The binder covered a mostly helical surface of an Rrf2 family transcriptional regulator from unclassified Candidatus Bipolaricaulota, where small alanine and serine side chains lay among charged glutamates and lysines. The binder was a nanobody (VHH) of 124 residues. All structures and effects on binding given here were computed, and none was measured in a laboratory.

Target sequence: MWITRESGLGLLALVVLAREGRASAERIAEEYGLSAPFLRQIMGQARRAGLVESRPGRGGGYTLTRSAKEISVAQALEAFGGKPTSVACLAGVDCPLAEDCPTRPLWEWLEERIAKWLSELSLEDLAENRL

Starting nanobody: EVQLVESGGGLVQPGGSLRLSCAASGRTFSTYNMGWYRQAPGKGRELVAGIYAFNGQTGYADSVKGRFTISRDNAKNTLYLQMNSLRPEDTAVYYCAFSYWALSGFAVENMNYWGQGTLVTVSS

Predicted starting complex, target first:
Amino acid sequence: MWITRESGLGLLALVVLAREGRASAERIAEEYGLSAPFLRQIMGQARRAGLVESRPGRGGGYTLTRSAKEISVAQALEAFGGKPTSVACLAGVDCPLAEDCPTRPLWEWLEERIAKWLSELSLEDLAENRL
Amino acid sequence: EVQLVESGGGLVQPGGSLRLSCAASGRTFSTYNMGWYRQAPGKGRELVAGIYAFNGQTGYADSVKGRFTISRDNAKNTLYLQMNSLRPEDTAVYYCAFSYWALSGFAVENMNYWGQGTLVTVSS
Repeated sequence: MWITRESGLGLLALVVLAREGRASAERIAEEYGLSAPFLRQIMGQARRAGLVESRPGRGGGYTLTRSAKEISVAQALEAFGGKPTSVACLAGVDCPLAEDCPTRPLWEWLEERIAKWLSELSLEDLAENRL
Repeated sequence: EVQLVESGGGLVQPGGSLRLSCAASGRTFSTYNMGWYRQAPGKGRELVAGIYAFNGQTGYADSVKGRFTISRDNAKNTLYLQMNSLRPEDTAVYYCAFSYWALSGFAVENMNYWGQGTLVTVSS
């Protein structure tokens, strides 16, 4: 599953950075009523994926590593769970039906379309409410 | 839907040069990892050169290092391959391909969009 509380909040945090240029995990957590340690974990994932960089020291925070229009929504979600999948059997979980599953083609068809749609939206699109 | 169209292929003598172009449609060109691939007669498709979206880092197959240069122009939605010092073994159909996954490598199975190909023939 690629749409989770973690990936949803990760996407939110990146949109805040797109709008404001720079923000700390603490300030985002305070604004949205969230755990600061949880937001720091999310920002750590984003940093390991190369989407944000941290500024050390007092008054520090995070910034995007490149323009918000250069980061697709699909790539933002990728940072928090790898390639997005709609069902567990497409995520590599063993399925007893595997090769003969009559519904697997539906999920592959859907997954491909969702990924393509999200790849055509940028963080800038979300930051400016262009959905 | 992203569509990719290659151009610039043709017949060239050994030692010559060609510049391939890959024109792309769509709004998110600068977000894709992009690569050039080639397929010689009777052989599999192989990566020639790749460029990562997030930092612009490039990579090349050993057989083309120092001779080929991948580049892009985000304003024109165009990927390029400059091919210098061409050899007969460079004869192949060349394809561009794009991936919308930032963290995936350039293996053929990771690429989401492919062009139709352009033929390069290096012959006397």

Numbering is sequential along each chain and follows no antibody scheme. At the start, the binder's CDR1 lay against target residues E70 to S72, Q75, S119 and E120, and its CDR2 against R66. CDR3 reached from target A74, Q75 and E78 across to K83, P84, A115, K116 and S119. This design was the first running best, and each variant was made from the running best of the time.

With T31S, predicted binding came out weaker than for the running best. In CDR1, T31 had rested against target E70, I71 and S72, with a backbone hydrogen bond to Q75. The variant could not be placed reliably on the target. Serine keeps the hydroxyl of threonine but lacks its methyl group, so the branched shape may have mattered.

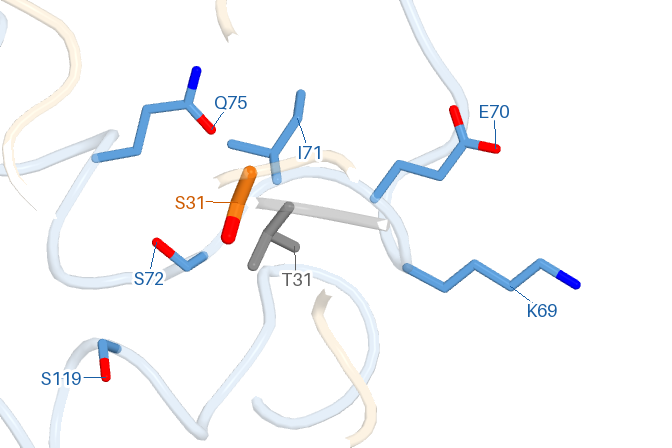
T31S beside target E70, I71, S72 and Q75, with the old side chain in gray, the new one in orange and target residues in blue. Throughout, dashed lines are the polar contacts of just the one model drawn; the text counts only contacts that most of the models share.

Consider W101D+Y113D. Relative to the running best, modelled affinity was greatly lowered. In CDR3, W101 had spread over target A74, E78, K83, P84 and A115, while Y113 lay against target K116. No dependable pose remained. Aspartate offers little packing surface, and at position 101 it would put a negative charge near target E78, although the two edits could not be judged separately.

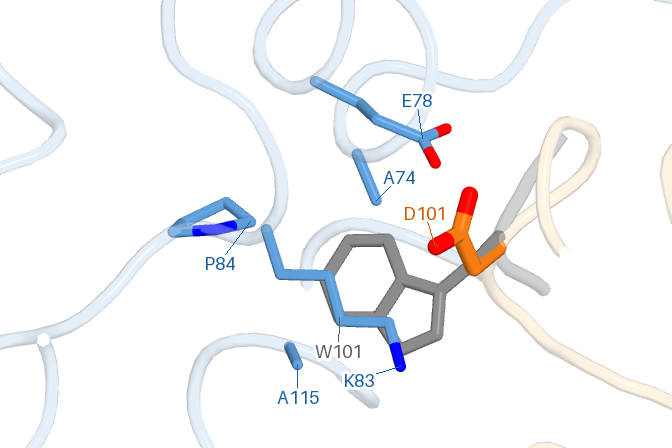
W101D laid onto the earlier pose, among target A74, E78, K83, P84 and A115.

When Y100Q+L103M was introduced, the computed verdict for binding was severe impairment. The CDR3 residue Y100 had lain along target A115, K116 and S119, with a backbone hydrogen bond to Q75. Binder L103 had touched target E78 and bonded to it through its backbone. The variant had no convincing placement. Losing the aromatic ring was the larger chemical change, but either edit could have contributed.

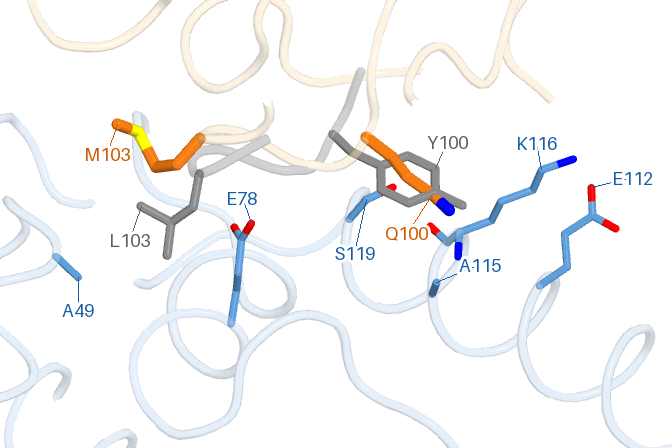
Y100Q+L103M laid onto the earlier pose, with target A49, E78, A115, K116 and S119.

With L103Y, binding was predicted to be stronger than for the running best. The tyrosine kept the leucine's contacts with target E78, extended the packing to A49 and A79, and hydrogen bonded to the backbone of A49. A longer ring with a polar tip probably suited this patch of small side chains and accessible backbone. The pose also shifted: binder R27 moved its salt bridge from target D125 to E120, and binder E1 lost its salt bridge with target K116. The edit was carried forward.

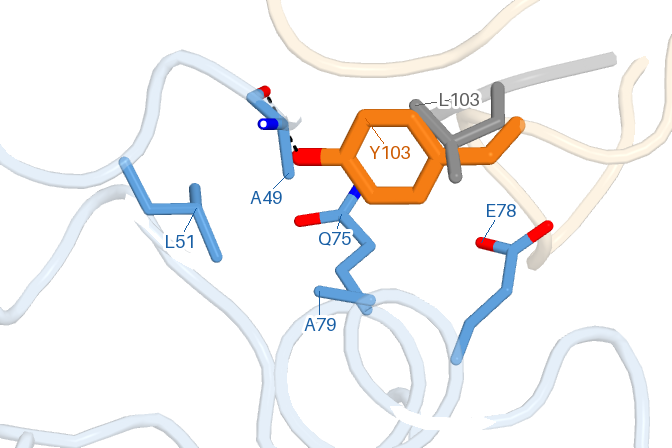
L103Y with target A49, L51, Q75, E78 and A79.

Consider S30V+Y113Q. Expected affinity was raised relative to the running best. S30 in CDR1 had made no lasting contact, whereas valine settled against target S72. Binder Y113 no longer had a steady partner, and glutamine only grazed target K116. Elsewhere, binder F29 met target K69, binder T31 formed a backbone-to-backbone hydrogen bond with target E70, and binder E1 regained its salt bridge. A better seated CDR1 may explain the gain, though neither edit was tested alone. Both were kept.

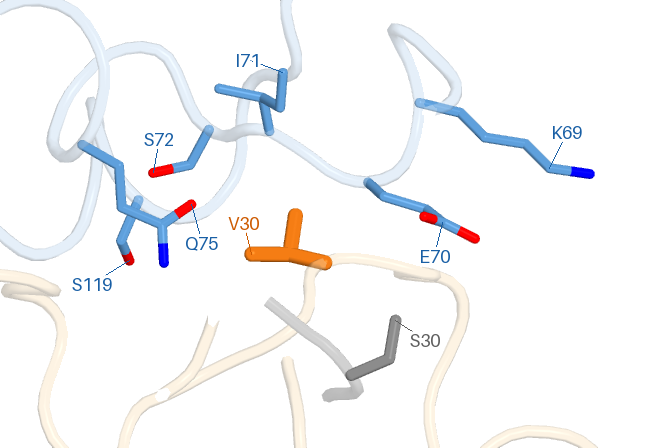
S30V, with the old binder laid onto the new pose, near target K69, E70 and S72.

When F29L+A102N was introduced, the prediction was a large impairment of binding. Binder F29 had leaned on target K69, and A102 in CDR3 had sat against target Q75 with its backbone bonded to E78. The variant gave no trustworthy pose. Asparagine may have crowded a close approach of the loop, but its effect was entangled with that of F29L.

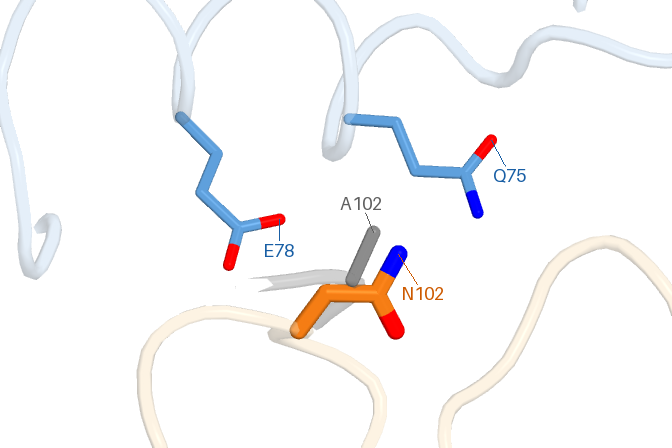
A102N beside target Q75 and E78.

With V30S+Y100R, modelled binding came out far weaker than for the running best. The edits removed the valine that touched target S72 and the ring that covered target A115, K116 and S119, and the binder's position became uncertain. Arginine would bring a positive charge near target K116, a plausible cost alongside any from restoring the serine.

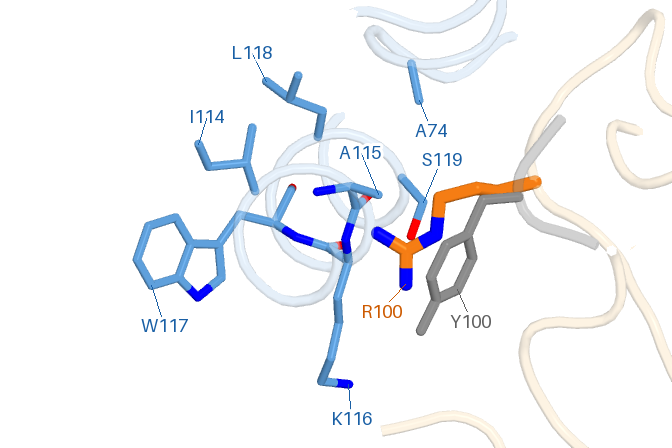
Y100R laid onto the earlier pose, with target A74, A115, K116 and S119.

Consider F29S+T31V. Relative to the running best, predicted affinity was raised. In CDR1, serine still touched target K69, so that contact did not require a ring. V31 kept the backbone hydrogen bonds to target E70 and Q75 and added packing against E70, while binder Y100 gained contact with target E112. Valine is branched like threonine, which fits the earlier suggestion that shape mattered more than the hydroxyl at position 31. The gain belonged to the pair, and both edits were carried forward.

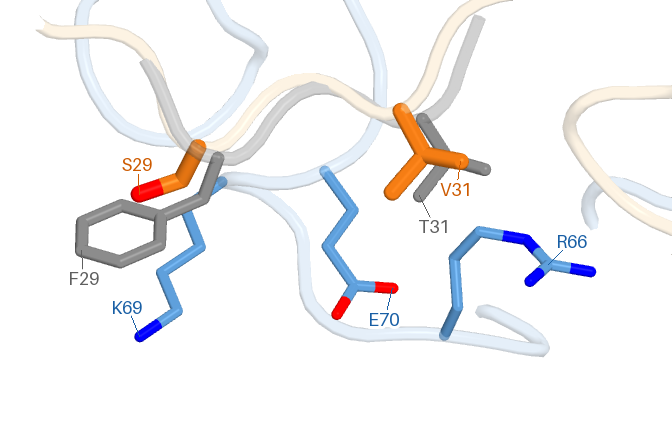
F29S+T31V with target R66, K69 and E70.

When Y100N was introduced, the computed verdict was severely impaired binding. In the running best, Y100 hydrogen bonded to target E112 and lay across E112, A115, K116 and S119. With asparagine, no reliable pose emerged. This single edit showed that the tyrosine mattered in itself, probably because a short polar side chain cannot span successive turns of the target helix.

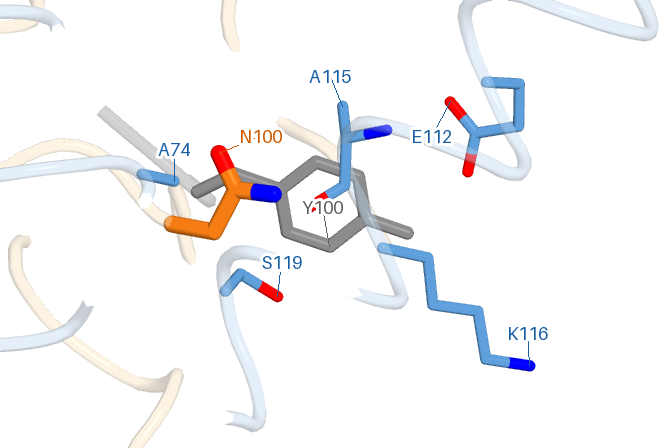
Y100N laid onto the earlier pose, with target E112, A115, K116 and S119.

With Y100L, expected binding came out weaker than for the running best. Leucine still rested on target A115 and S119, but lost the contact with K116 and both the packing and the hydrogen bond at E112. The penalty was smaller than for asparagine, suggesting that nonpolar bulk did part of the tyrosine's job.

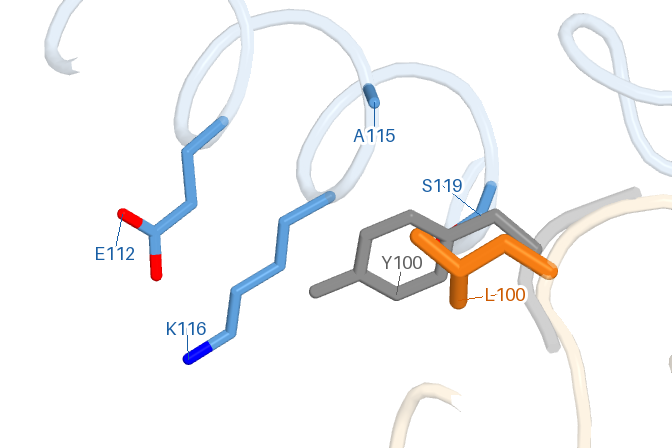
Y100L against target E112, A115, K116 and S119.

Consider S29I+A53V. Modelled affinity was lowered relative to the running best. Isoleucine lost the serine's contact with target K69. In CDR2, A53 had only brushed target Q75, and valine did no more than brush R66 and Q75. Binder V30 also left target S72, binder V31 lost its backbone bond to target E70, and binder E1 stopped packing against target K116. CDR1 appeared to have loosened, though which edit caused this was unresolved.

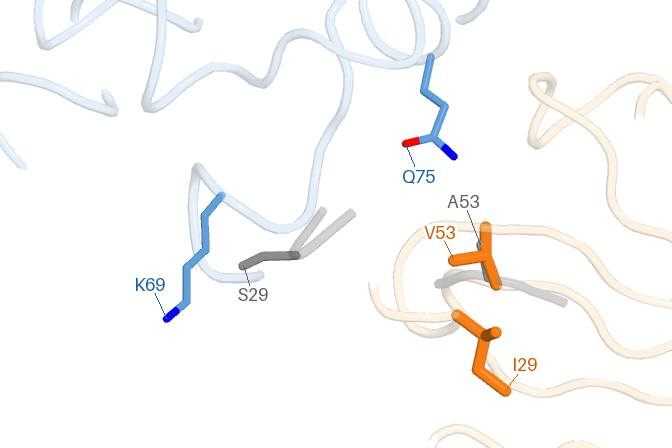
S29I+A53V with target K69 and Q75.

When Y32H was introduced, the predicted result was a large impairment of binding. Y32 in CDR1 had hydrogen bonded to the backbone of target S119, and the variant could not be positioned with confidence. Histidine is also aromatic and can form hydrogen bonds, but it is shorter and may not have reached that backbone.

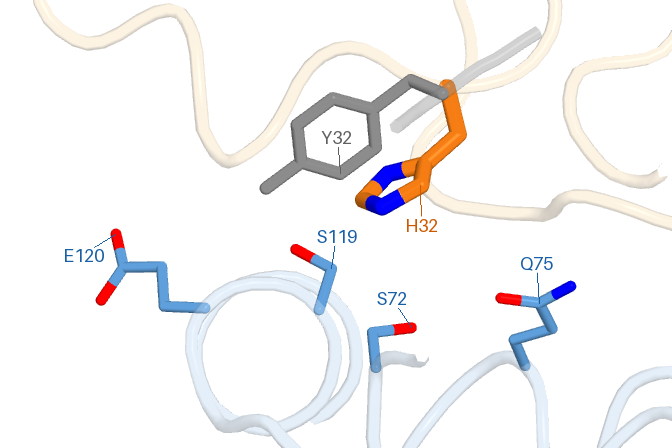
Y32H near target S72, Q75, S119 and E120.

With F54R+Y100P, computed binding came out far weaker than for the running best. F54 in CDR2 had nestled among target L51, R66, I71 and Q75, with a backbone hydrogen bond to R66, whereas arginine merely skimmed A49 and R66. Of the tyrosine's contacts, proline kept only target A115. Charge repulsion at target R66, lost packing and a constrained CDR3 backbone were all possible causes.

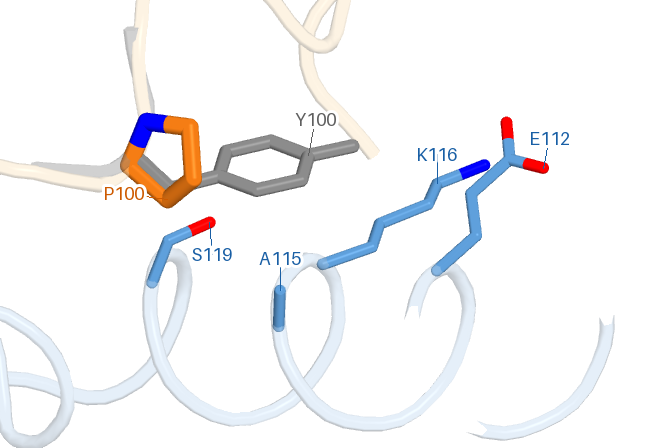
Y100P with target E112, A115, K116 and S119.

Consider N112D. Relative to the running best, predicted affinity was sharply lowered. Binder N112 in CDR3 had made only glancing contact with target E112, and aspartate made no steady contact. Binder Y100 also lost its packing against that glutamate. These small changes hardly explain so large a loss, although repulsion between the new acid and target E112 may have contributed.

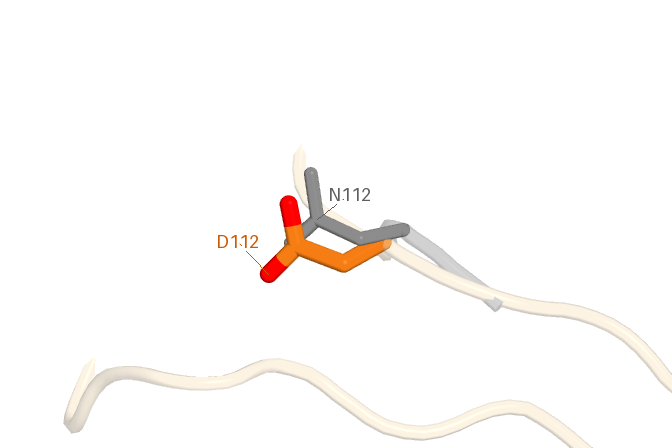
N112D, with the old binder laid onto the new pose and no target residue close enough to draw.

When Y32N was introduced, the modelled verdict for binding was severe impairment. The bond to the backbone of target S119 disappeared, and asparagine found no stable partner. Binder S29 left target K69, and binder V30 moved from target S72 to S119. New contacts, such as binder R27 against target E120, did not compensate. As with histidine, a shorter side chain seemed unable to hold CDR1 in place.

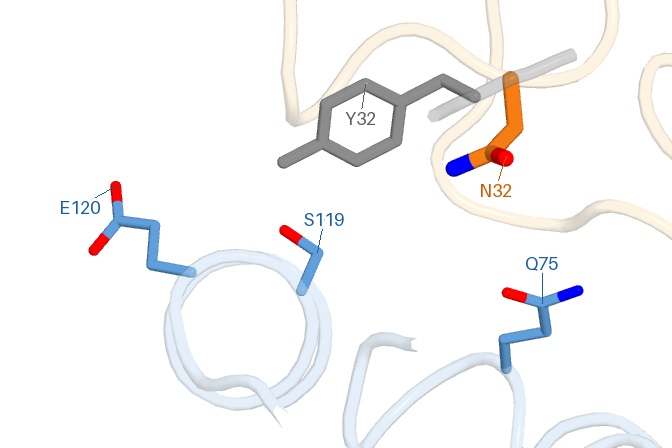
Y32N near target Q75, S119 and E120.

With Y32R+A102S, predicted binding came out far weaker than for the running best. Binder Y32 had bonded to target S119, binder A102 had fitted against target Q75 and E78, and the variant had no credible pose. Arginine has length but lacks a rigid ring, while serine adds polarity at a close contact. Either could have been costly.

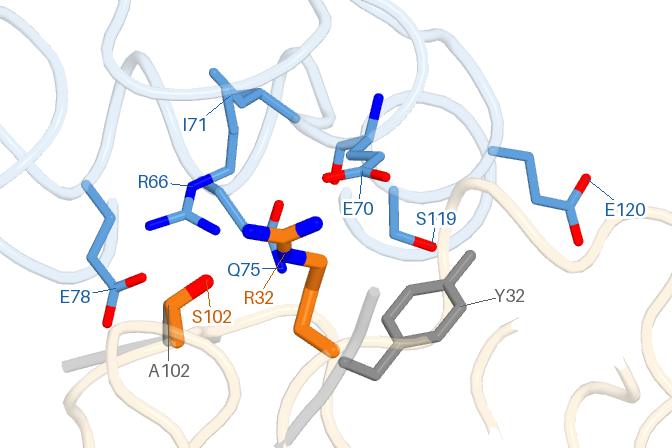
Y32R+A102S laid onto the earlier pose, with target Q75, E78, S119 and E120.

Consider Y100L+W101G. Expected affinity was greatly lowered relative to the running best. Y100 had covered the target helix from E112 to S119, and W101 had touched target W2, A74, E78, K83, P84 and A115. Without these rings the binder had no reliable placement. Y100L alone had kept a pose and cost less, so removing the tryptophan's broad surface probably caused the additional loss.

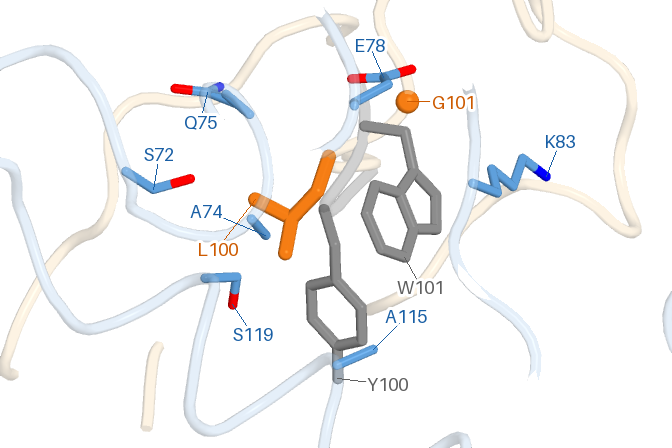
Y100L+W101G laid onto the earlier pose, with target A74, E78, K83, A115 and S119.

The best design overall carried F29S+S30V+T31V+L103Y+Y113Q. It was predicted to bind far better than the starting nanobody, and its interface was modelled with confidence.

Final nanobody: EVQLVESGGGLVQPGGSLRLSCAASGRTSVVYNMGWYRQAPGKGRELVAGIYAFNGQTGYADSVKGRFTISRDNAKNTLYLQMNSLRPEDTAVYYCAFSYWAYSGFAVENMNQWGQGTLVTVSS

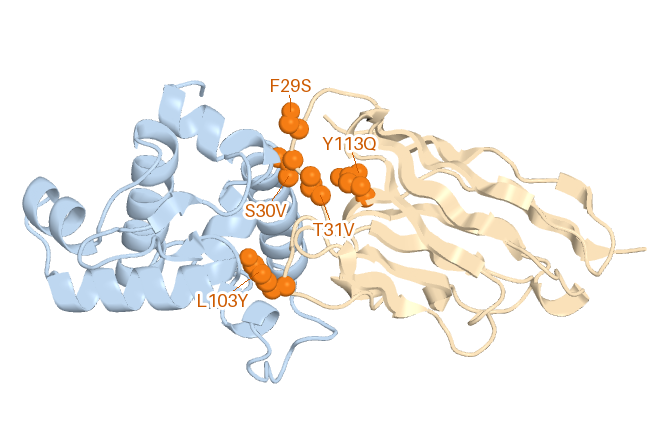
The whole final complex, with the target in pale blue, the binder in pale orange and side chains that differ from the start as orange spheres.

Against this target, the predictions favored an aromatic CDR3. Binder Y100 spanned the target helix from E112 to S119, binder W101 covered the patch around target A74 and P84, and binder Y103 reached the backbone of target A49. Between the rings, a small A102 lay against target Q75, while the loop's backbone bonded to target E78. In CDR2, F54 supplied a nonpolar ring beside target L51 and I71. Binder positions 54 and 102 were changed only in pairs, so their preferences were less certain.

In CDR1, the predictions favored tyrosine at 32, reaching the backbone of target S119. On the evidence of paired edits, they also favored serine at 29 and compact, branched valines at 30 and 31, whose backbones bonded to those of target K69 and E70. They argued against serine at 31, an acid at binder position 112, and above all against exchanging the rings at 32, 100 or 101 for short or charged side chains.